The target is a winged helix-turn-helix transcriptional regulator from Chryseobacterium: MKSNADNNNRLLISDAPCLDTLKATVRLLSGKWKLQIITFLLEKGRTRFMDIQRGVRGISCKVLSKELQQMEQDCIVVRMESDPKLTIVEYELTEHGCTLKLLLLHITRWGEQHNKIITTTNP

The starting design is a 68-residue minibinder: MKRYTREEIEEIFARVEDEYGEELIKIVYNEGGEVDSDAYEAALAKLPPEERALFSNAFVDYMAVLAQ

Computed backbone of the complex, before any changes:
Amino acid sequence: MKSNADNNNRLLISDAPCLDTLKATVRLLSGKWKLQIITFLLEKGRTRFMDIQRGVRGISCKVLSKELQQMEQDCIVVRMESDPKLTIVEYELTEHGCTLKLLLLHITRWGEQHNKIITTTNP
Amino acid sequence: MKRYTREEIEEIFARVEDEYGEELIKIVYNEGGEVDSDAYEAALAKLPPEERALFSNAFVDYMAVLAQ
């Protein structure tokens, strides 16, 4: 089932395989809610479902459940139990999900510079 | 890790309703489909701890079922 060997075939972004990976990655993080949930979990750590719902203003429980399920399938979020006898399920970023912090900071940095350019050009 | 099937969720909800009344069930099955989180937490807190965990975990899985 799983190939344990990846070909380390690094292509330029303009090549089709690299561009497809870039598009898939952007799609993975896209939508109204995923970045808000990820940044909430980066800040708060392990959190109960309803605390996430309250912290991400405006998200419904159905949409939150769908987003968390998708991010679990993508290995970005993990569903955890705290105490077997008193456990209300909690969510946190996986180790892989936590690596998104640097990516999001770079995106934010680029966006801040972009906004300065736009404001200067269109005062 | 443990996911409840829809059938298991409905059994848990029915048992909680029978033992503790309709309050949580009405909140979960509300007319608009949106859950009032403050009302939900207040009602959930009235259950014994073991039942709170069980109902809360079933609720999360139920929301996932509805989102499909």

The site spans target helices bearing F49, M50, R54, C61, K62 and Q69, a strand bearing R79, and a loop from M80 to V89. The binder meets it mainly with helices 3 and 4. Structures and shifts in binding are all computed, and none is confirmed by measurement. Each variant is built on and compared with the best design so far, called the template.

## S37F/A67D

Is S37F/A67D worth synthesizing for tighter binding?

No, it is predicted to bind worse. In binder helix 3, F37 still touches target M50 and R54 but cannot make serine's hydrogen bond to target Q53. In helix 4, D67 trades contact with target K66 for a salt bridge to target K62. Binder E41 also loses target M50 and R54, so the losses on helix 3 may outweigh the new bridge.

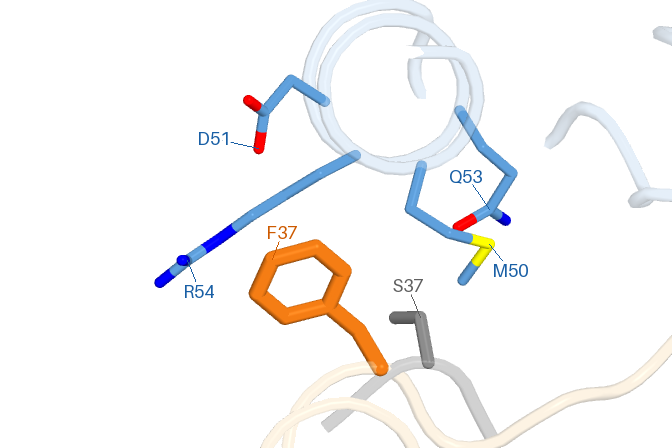
S37F is shown with the old side chain gray, the new one orange, and target M50, D51, Q53 and R54 blue. Throughout, dashed lines are the polar contacts of just the one model drawn; the text follows the consensus of the predictions, so the two can differ.

## D38L/E41F/F59W

Which way does binding move with D38L/E41F/F59W?

Sharply downward, in the prediction. Binder F41 lies against target R48, M50 and I88 but cannot form glutamate's salt bridges to target R48 and R54. Binder W59 keeps its predecessor's partners, and L38 makes no lasting contact. Binder N57 loses its hydrogen bonds to the target loop, which may add to the cost.

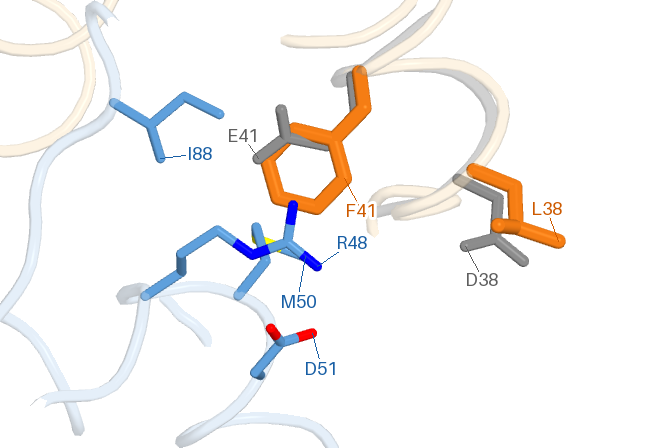
E41F and D38L appear near target R48, M50 and I88, with the old binder laid onto the new pose.

## A53D/N57S/V60M

Does binding survive A53D/N57S/V60M intact?

No, predicted binding weakens greatly. In the template's helix 4, A53 touches target L86 and T87, N57 bonds to the target loop's backbone, and V60 rests on target F49. The variant cannot be placed reliably, so its contacts offer no explanation.

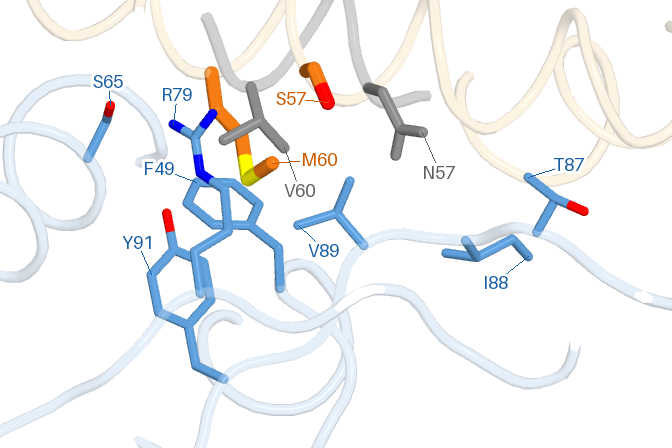
V60M and N57S are shown with target F49, T87 and V89.

## K2D/R3D/S37W

Compared with the template, does K2D/R3D/S37W improve binding?

No, predicted binding declines steeply, and no dependable pose emerges. In the template, K2 has no stable partner, R3 pairs with target E72, and S37 bonds to target Q53. Aspartate might repel target E72, and tryptophan might be too bulky, but both are conjecture.

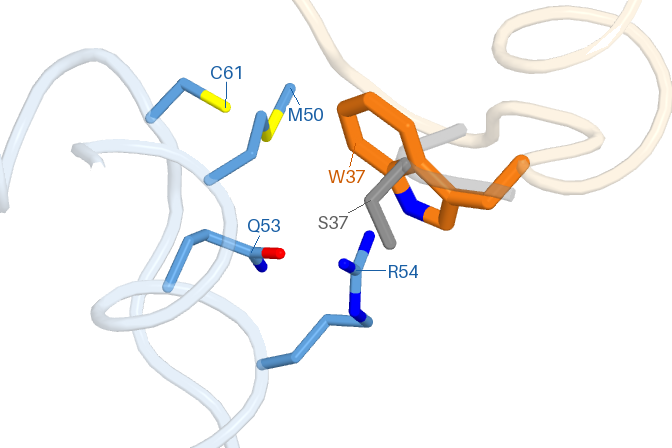
S37W is laid onto the earlier pose beside target M50, Q53 and R54.

## D61Y/A67S

If tighter binding is the goal, is D61Y/A67S worth making?

No, weaker binding is expected. Binder Y61 replaces a salt bridge to target R79 with a hydrogen bond and packing, while binder S67 reaches target K62 as well as K66. Binder R3 loses its bridge to target E72. The lost charge pairs may matter more than the added contact.

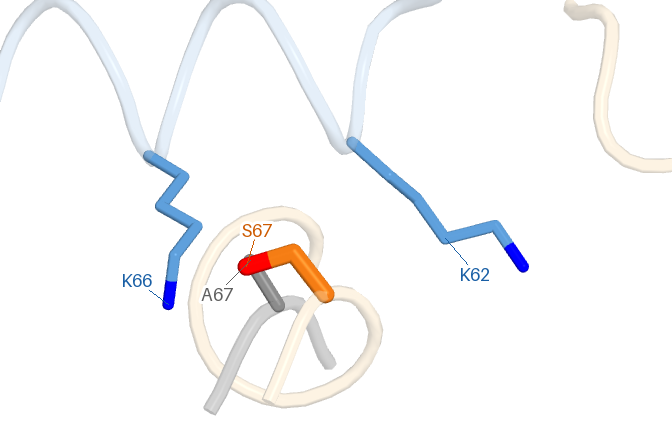
A67S is shown with target K62 and K66.

## A53V/A64E

In which direction does A53V/A64E shift binding?

Upward: predicted binding improves, and this becomes the template. In helix 4, V53 extends alanine's contact with target L86 and T87 to K85 and I88. Binder E64 keeps the backbone hydrogen bond to target S65, touches target Q69 and forms a salt bridge with target R79, despite the nearby negative charge of target E72. Fuller packing, the new bridge or both could be responsible.

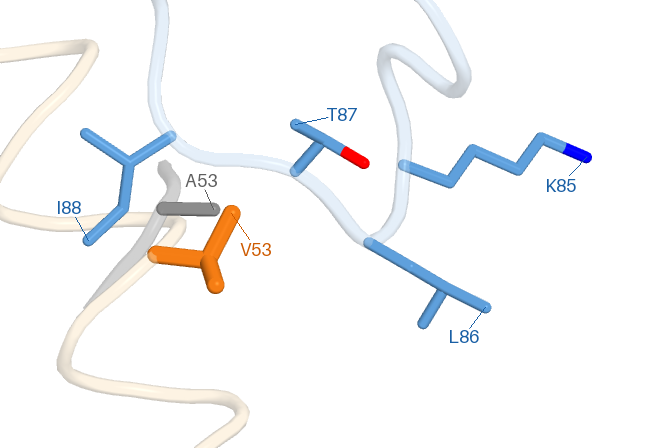
A53V is shown with target K85, L86, T87 and I88.

## N30P/A67T

Does binding hold up under N30P/A67T?

Yes, and it is predicted to improve, so both changes enter the template. Binder T67 keeps target K66, adds target K62 and offers a hydroxyl for hydrogen bonding with target Q69. Binder E41 regains a salt bridge to target R48 that the previous variant lacks. Binder loop position 30 has no lasting contact either way, though proline might help by stiffening the loop.

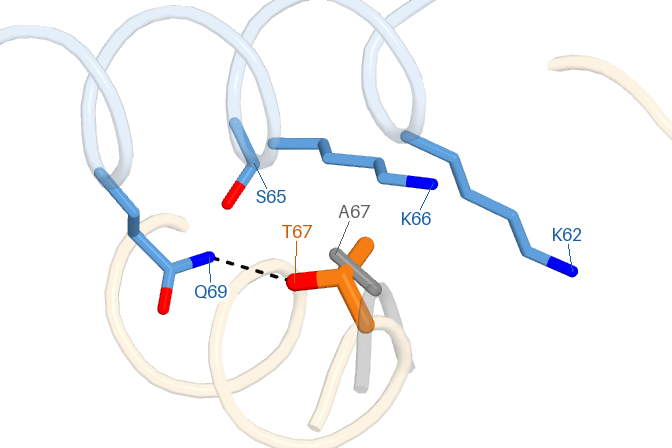
A67T appears among target K62, S65, K66 and Q69.

## E34P/Q68N

Does E34P/Q68N bind better than the template?

No, computed binding declines. Proline at binder loop position 34 gives up contact with target S60, and nearby S37 slips off target M50 and R54. At the binder's end, N68 preserves the hydrogen bond to target Q69, making the loop change the likelier cause.

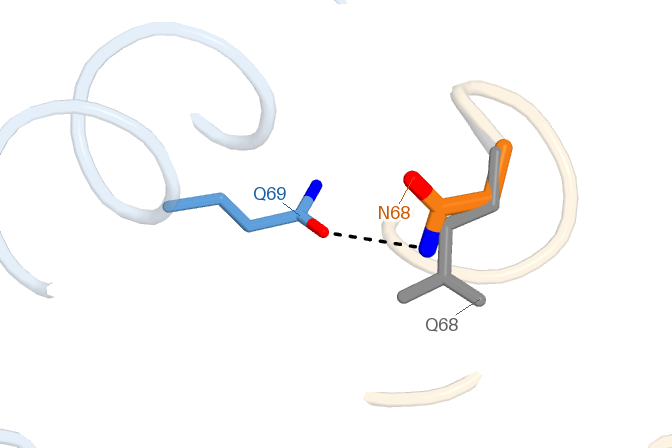
Q68N is shown beside target Q69.

## K2E/N57M

Does K2E/N57M merit synthesis as a tighter binder?

No, it is expected to bind worse. Binder N57 hydrogen-bonds to the backbone of target P84, T87 and V89. Methionine touches target R79, E81 and V89 but has no amide to replace those bonds, a plausible reason for the decline. Binder position 2 only grazes the target with either residue.

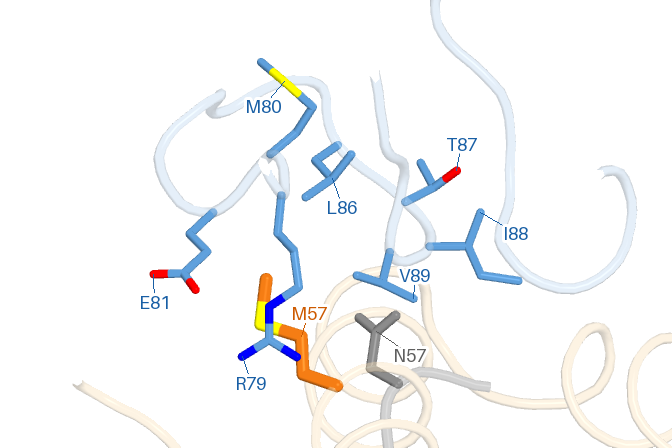
N57M is shown with target R79, E81, T87 and V89.

## E34L/F59Y/E64M

Which way does E34L/F59Y/E64M send binding?

Far downward, by prediction. Binder L34 spreads from target S60 onto G58 and I59, but binder Y59 loses target F49, and binder M64 cannot form a salt bridge with target R79. Tyrosine's hydroxyl may suit the hydrophobic patch poorly, though its effect is not isolated.

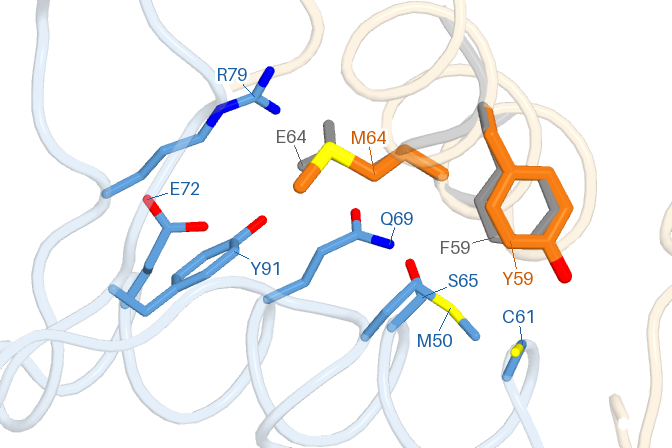
E64M and F59Y appear with target M50, C61, Q69 and R79.

## R3Y/E34L/E41L

Is binding intact after R3Y/E34L/E41L?

No, modelled binding weakens greatly. Binder Y3 exchanges salt bridges to target E72 and E81 for packing against target P84 and V89 and hydrogen bonds to that loop's backbone. Binder L34 loses target S60. Binder L41 still touches target M50 and R54 but forfeits the bridge to target R48. Any of these could contribute.

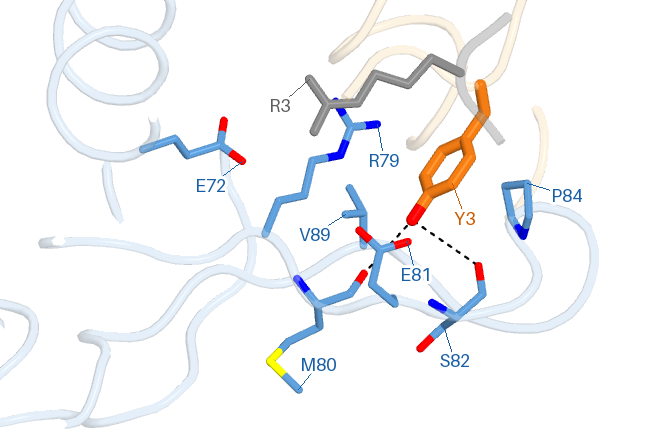
R3Y is shown with target E72, R79, E81, P84 and V89.

## M1P/R3Y/E17R

Relative to the template, has M1P/R3Y/E17R improved binding?

Yes, predicted binding has improved, and this is the new template. Binder Y3 bonds to the backbone of target S82 and lies against target P84 and V89, giving up arginine's salt bridges but removing a positive charge beside target R79. Binder V60 gains target V89 and Y91. Binder P1 drops contact with target E81, and position 17 in helix 1 stays off the interface. Tyrosine is a plausible contributor, but it also occurs in the previous variant, so the accompanying changes evidently matter.

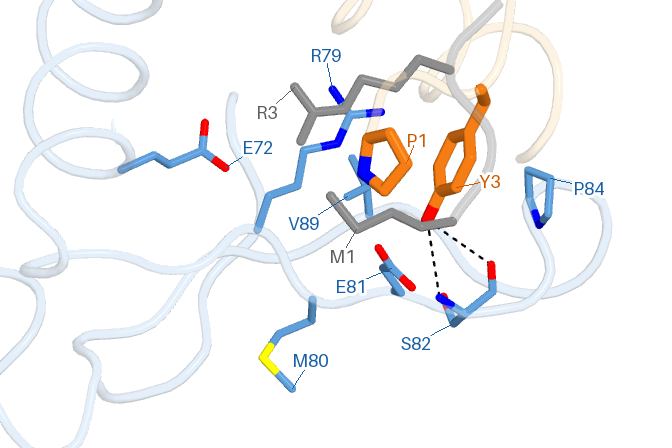
R3Y and M1P appear with target R79, E81, S82, P84 and V89.

## Y3W/N57H

Is Y3W/N57H worth synthesizing to tighten binding?

No, it is predicted to bind far worse. Binder W3 leaves target S82, P84 and V89 for E81. Binder H57 keeps the backbone bond to target T87 and gains bonds to target R79, but loses those to target P84 and V89. Both changes seem to loosen the hold on the target loop.

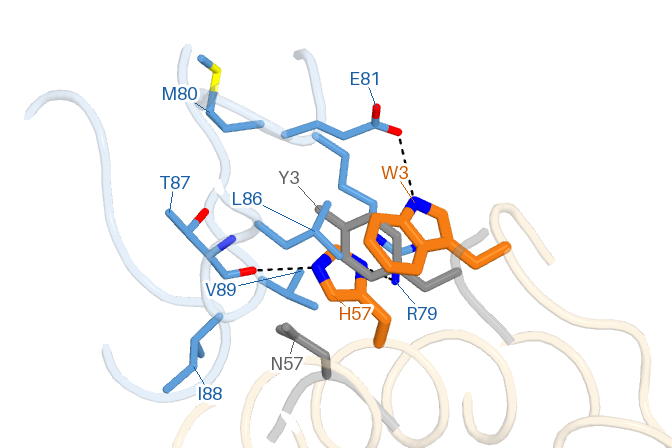
N57H and Y3W are shown with target R79, E81, T87 and V89.

## R52Q/D61F

In what direction, if any, does R52Q/D61F move binding?

Downward: computed binding deteriorates. In helix 4, Q52 loses only a glancing contact with target I88, while F61 touches target R79 without aspartate's salt bridge. Together with the D61Y variant, this suggests that a ring is a poor substitute for the charge, though neither change is tested alone.

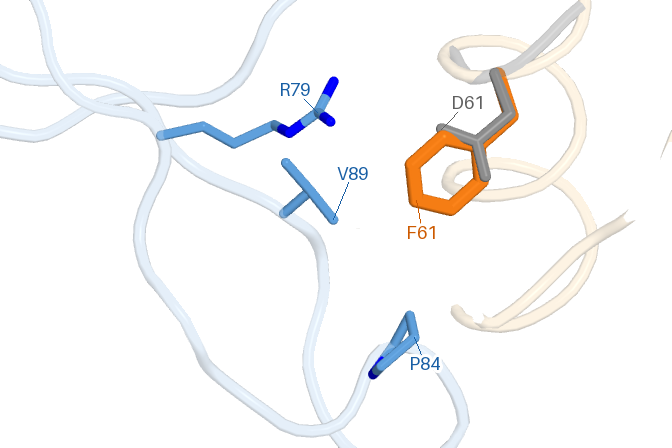
D61F is shown with target R79, P84 and V89.

## E64Q/Q68M

Does binding survive E64Q/Q68M intact?

Yes, predicted binding is about the same, and the template stays. Binder Q64 retains target S65 and Q69 and turns the salt bridge with target R79 into a hydrogen bond. Binder position 68 only brushes target Q69 either way. A neutral polar side chain may therefore suffice at binder position 64.

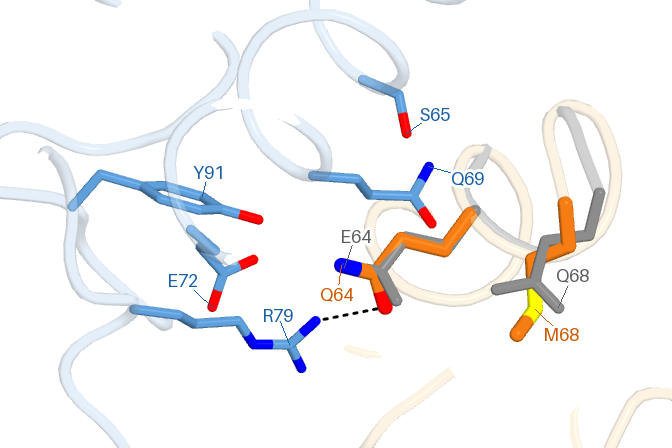
E64Q and Q68M appear with target S65, Q69, E72 and R79.

## S37T/V53E

Does S37T/V53E improve on the template's binding?

No, predicted binding falls sharply. Binder T37 keeps the hydrogen bond to target Q53 but loses target R54. Binder E53 loses target K85 and T87 and sets a charge against the target's hydrophobic L86 and I88, probably a poor match.

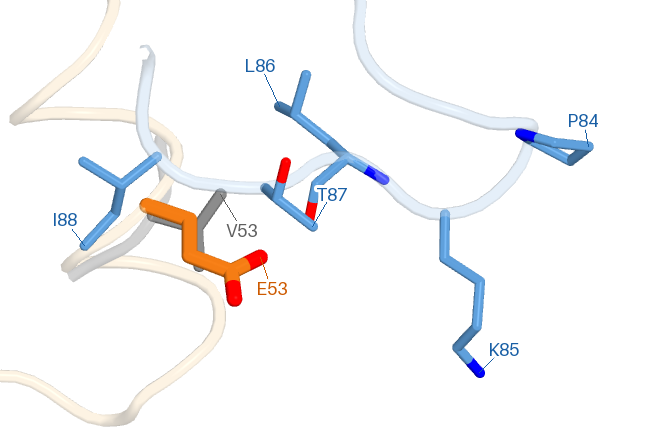
V53E is shown beside target K85, L86, T87 and I88.

## Y40I/E64K

For tighter binding, is Y40I/E64K worth making?

No, far weaker binding is predicted, with no trustworthy placement on the target. The variant removes the helix 3 ring that rests on target M50 and reverses the charge facing target R79. Lost packing and repulsion are reasonable guesses.

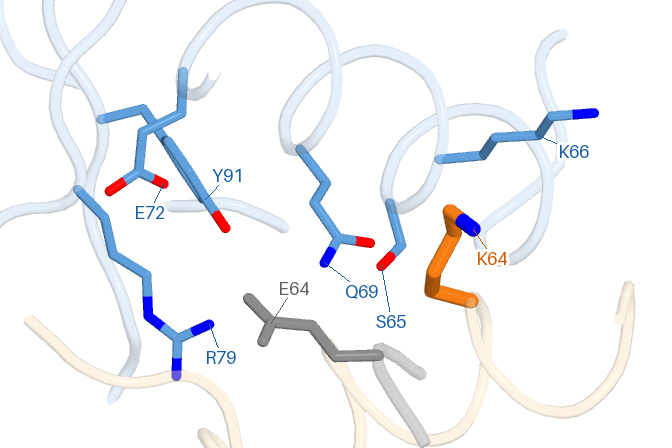
E64K is shown with target S65, Q69, E72 and R79.

## E41I/V60I

Which way does binding go with E41I/V60I?

Steeply downward, as modelled. Binder I41 keeps target M50 but loses R54. Binder I60 keeps target F49 but shifts from target V89 and Y91 to R79 and S65, and binder Y3 loses its hold on the target loop. Even a little extra bulk may disturb the fit, although E41I could equally be responsible.

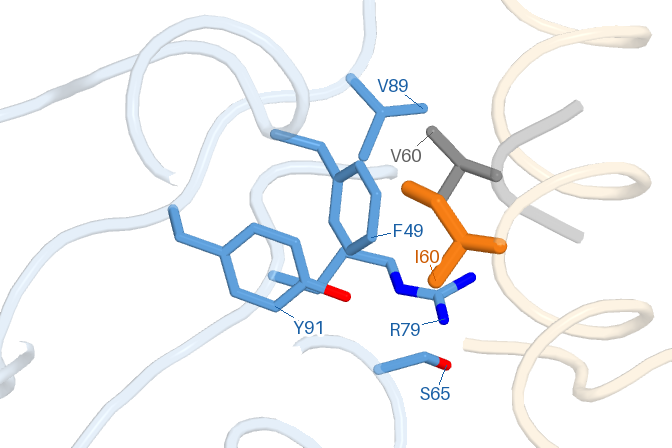
V60I appears among target F49, S65, R79, V89 and Y91.

## S37Q/E64P

Does binding come through S37Q/E64P intact?

No, predicted binding weakens greatly, and the bound arrangement is uncertain. Proline removes the side chain that pairs with target R79 and may distort binder helix 4. Glutamine may be too long for serine's place beside target Q53.

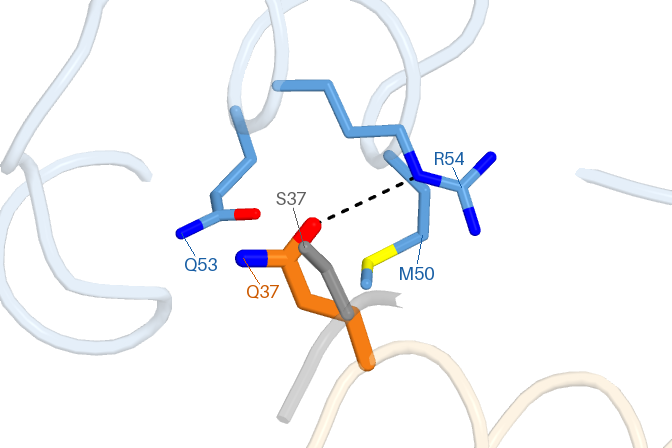
S37Q is shown with target M50, Q53 and R54.

## What this target favors

The best design carries M1P/R3Y/E17R/N30P/A53V/A64E/A67T. It is predicted to bind far better than the start, with a confidently modelled interface.

Its sequence is: PKYYTREEIEEIFARVRDEYGEELIKIVYPEGGEVDSDAYEAALAKLPPEERVLFSNAFVDYMEVLTQ

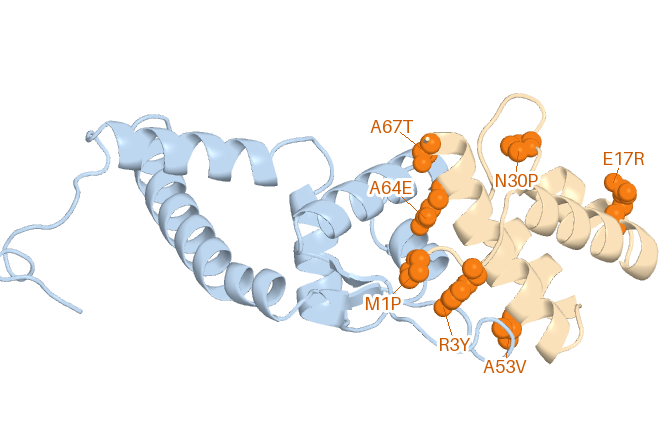
The final complex shows the target in pale blue, the binder in pale orange, and side chains that differ from the start as orange spheres.

The predictions favor an interface carried by binder helix 4. Hydrophobic F59, V60 and M63 cover the patch around target F49, while V53 packs against the target loop and the amide of N57 bonds to its backbone. Binder Y3 can join them on that loop. Facing target R79, the binder does best with an acid at 61 and glutamate or glutamine at 64, and threonine at 67 reaches target Q69. On helix 3, the favored set is a small, polar S37, an aromatic Y40 and an acidic E41, gathered around target M50, Q53 and R54.

The predictions disfavor binders with larger residues at 37, 59 or 60, acids at 53, replacements for N57, hydrophobic residues at 41, rings at 61, or lysine, methionine or proline at 64. Every variant combines changes, so these preferences for single positions remain inferences.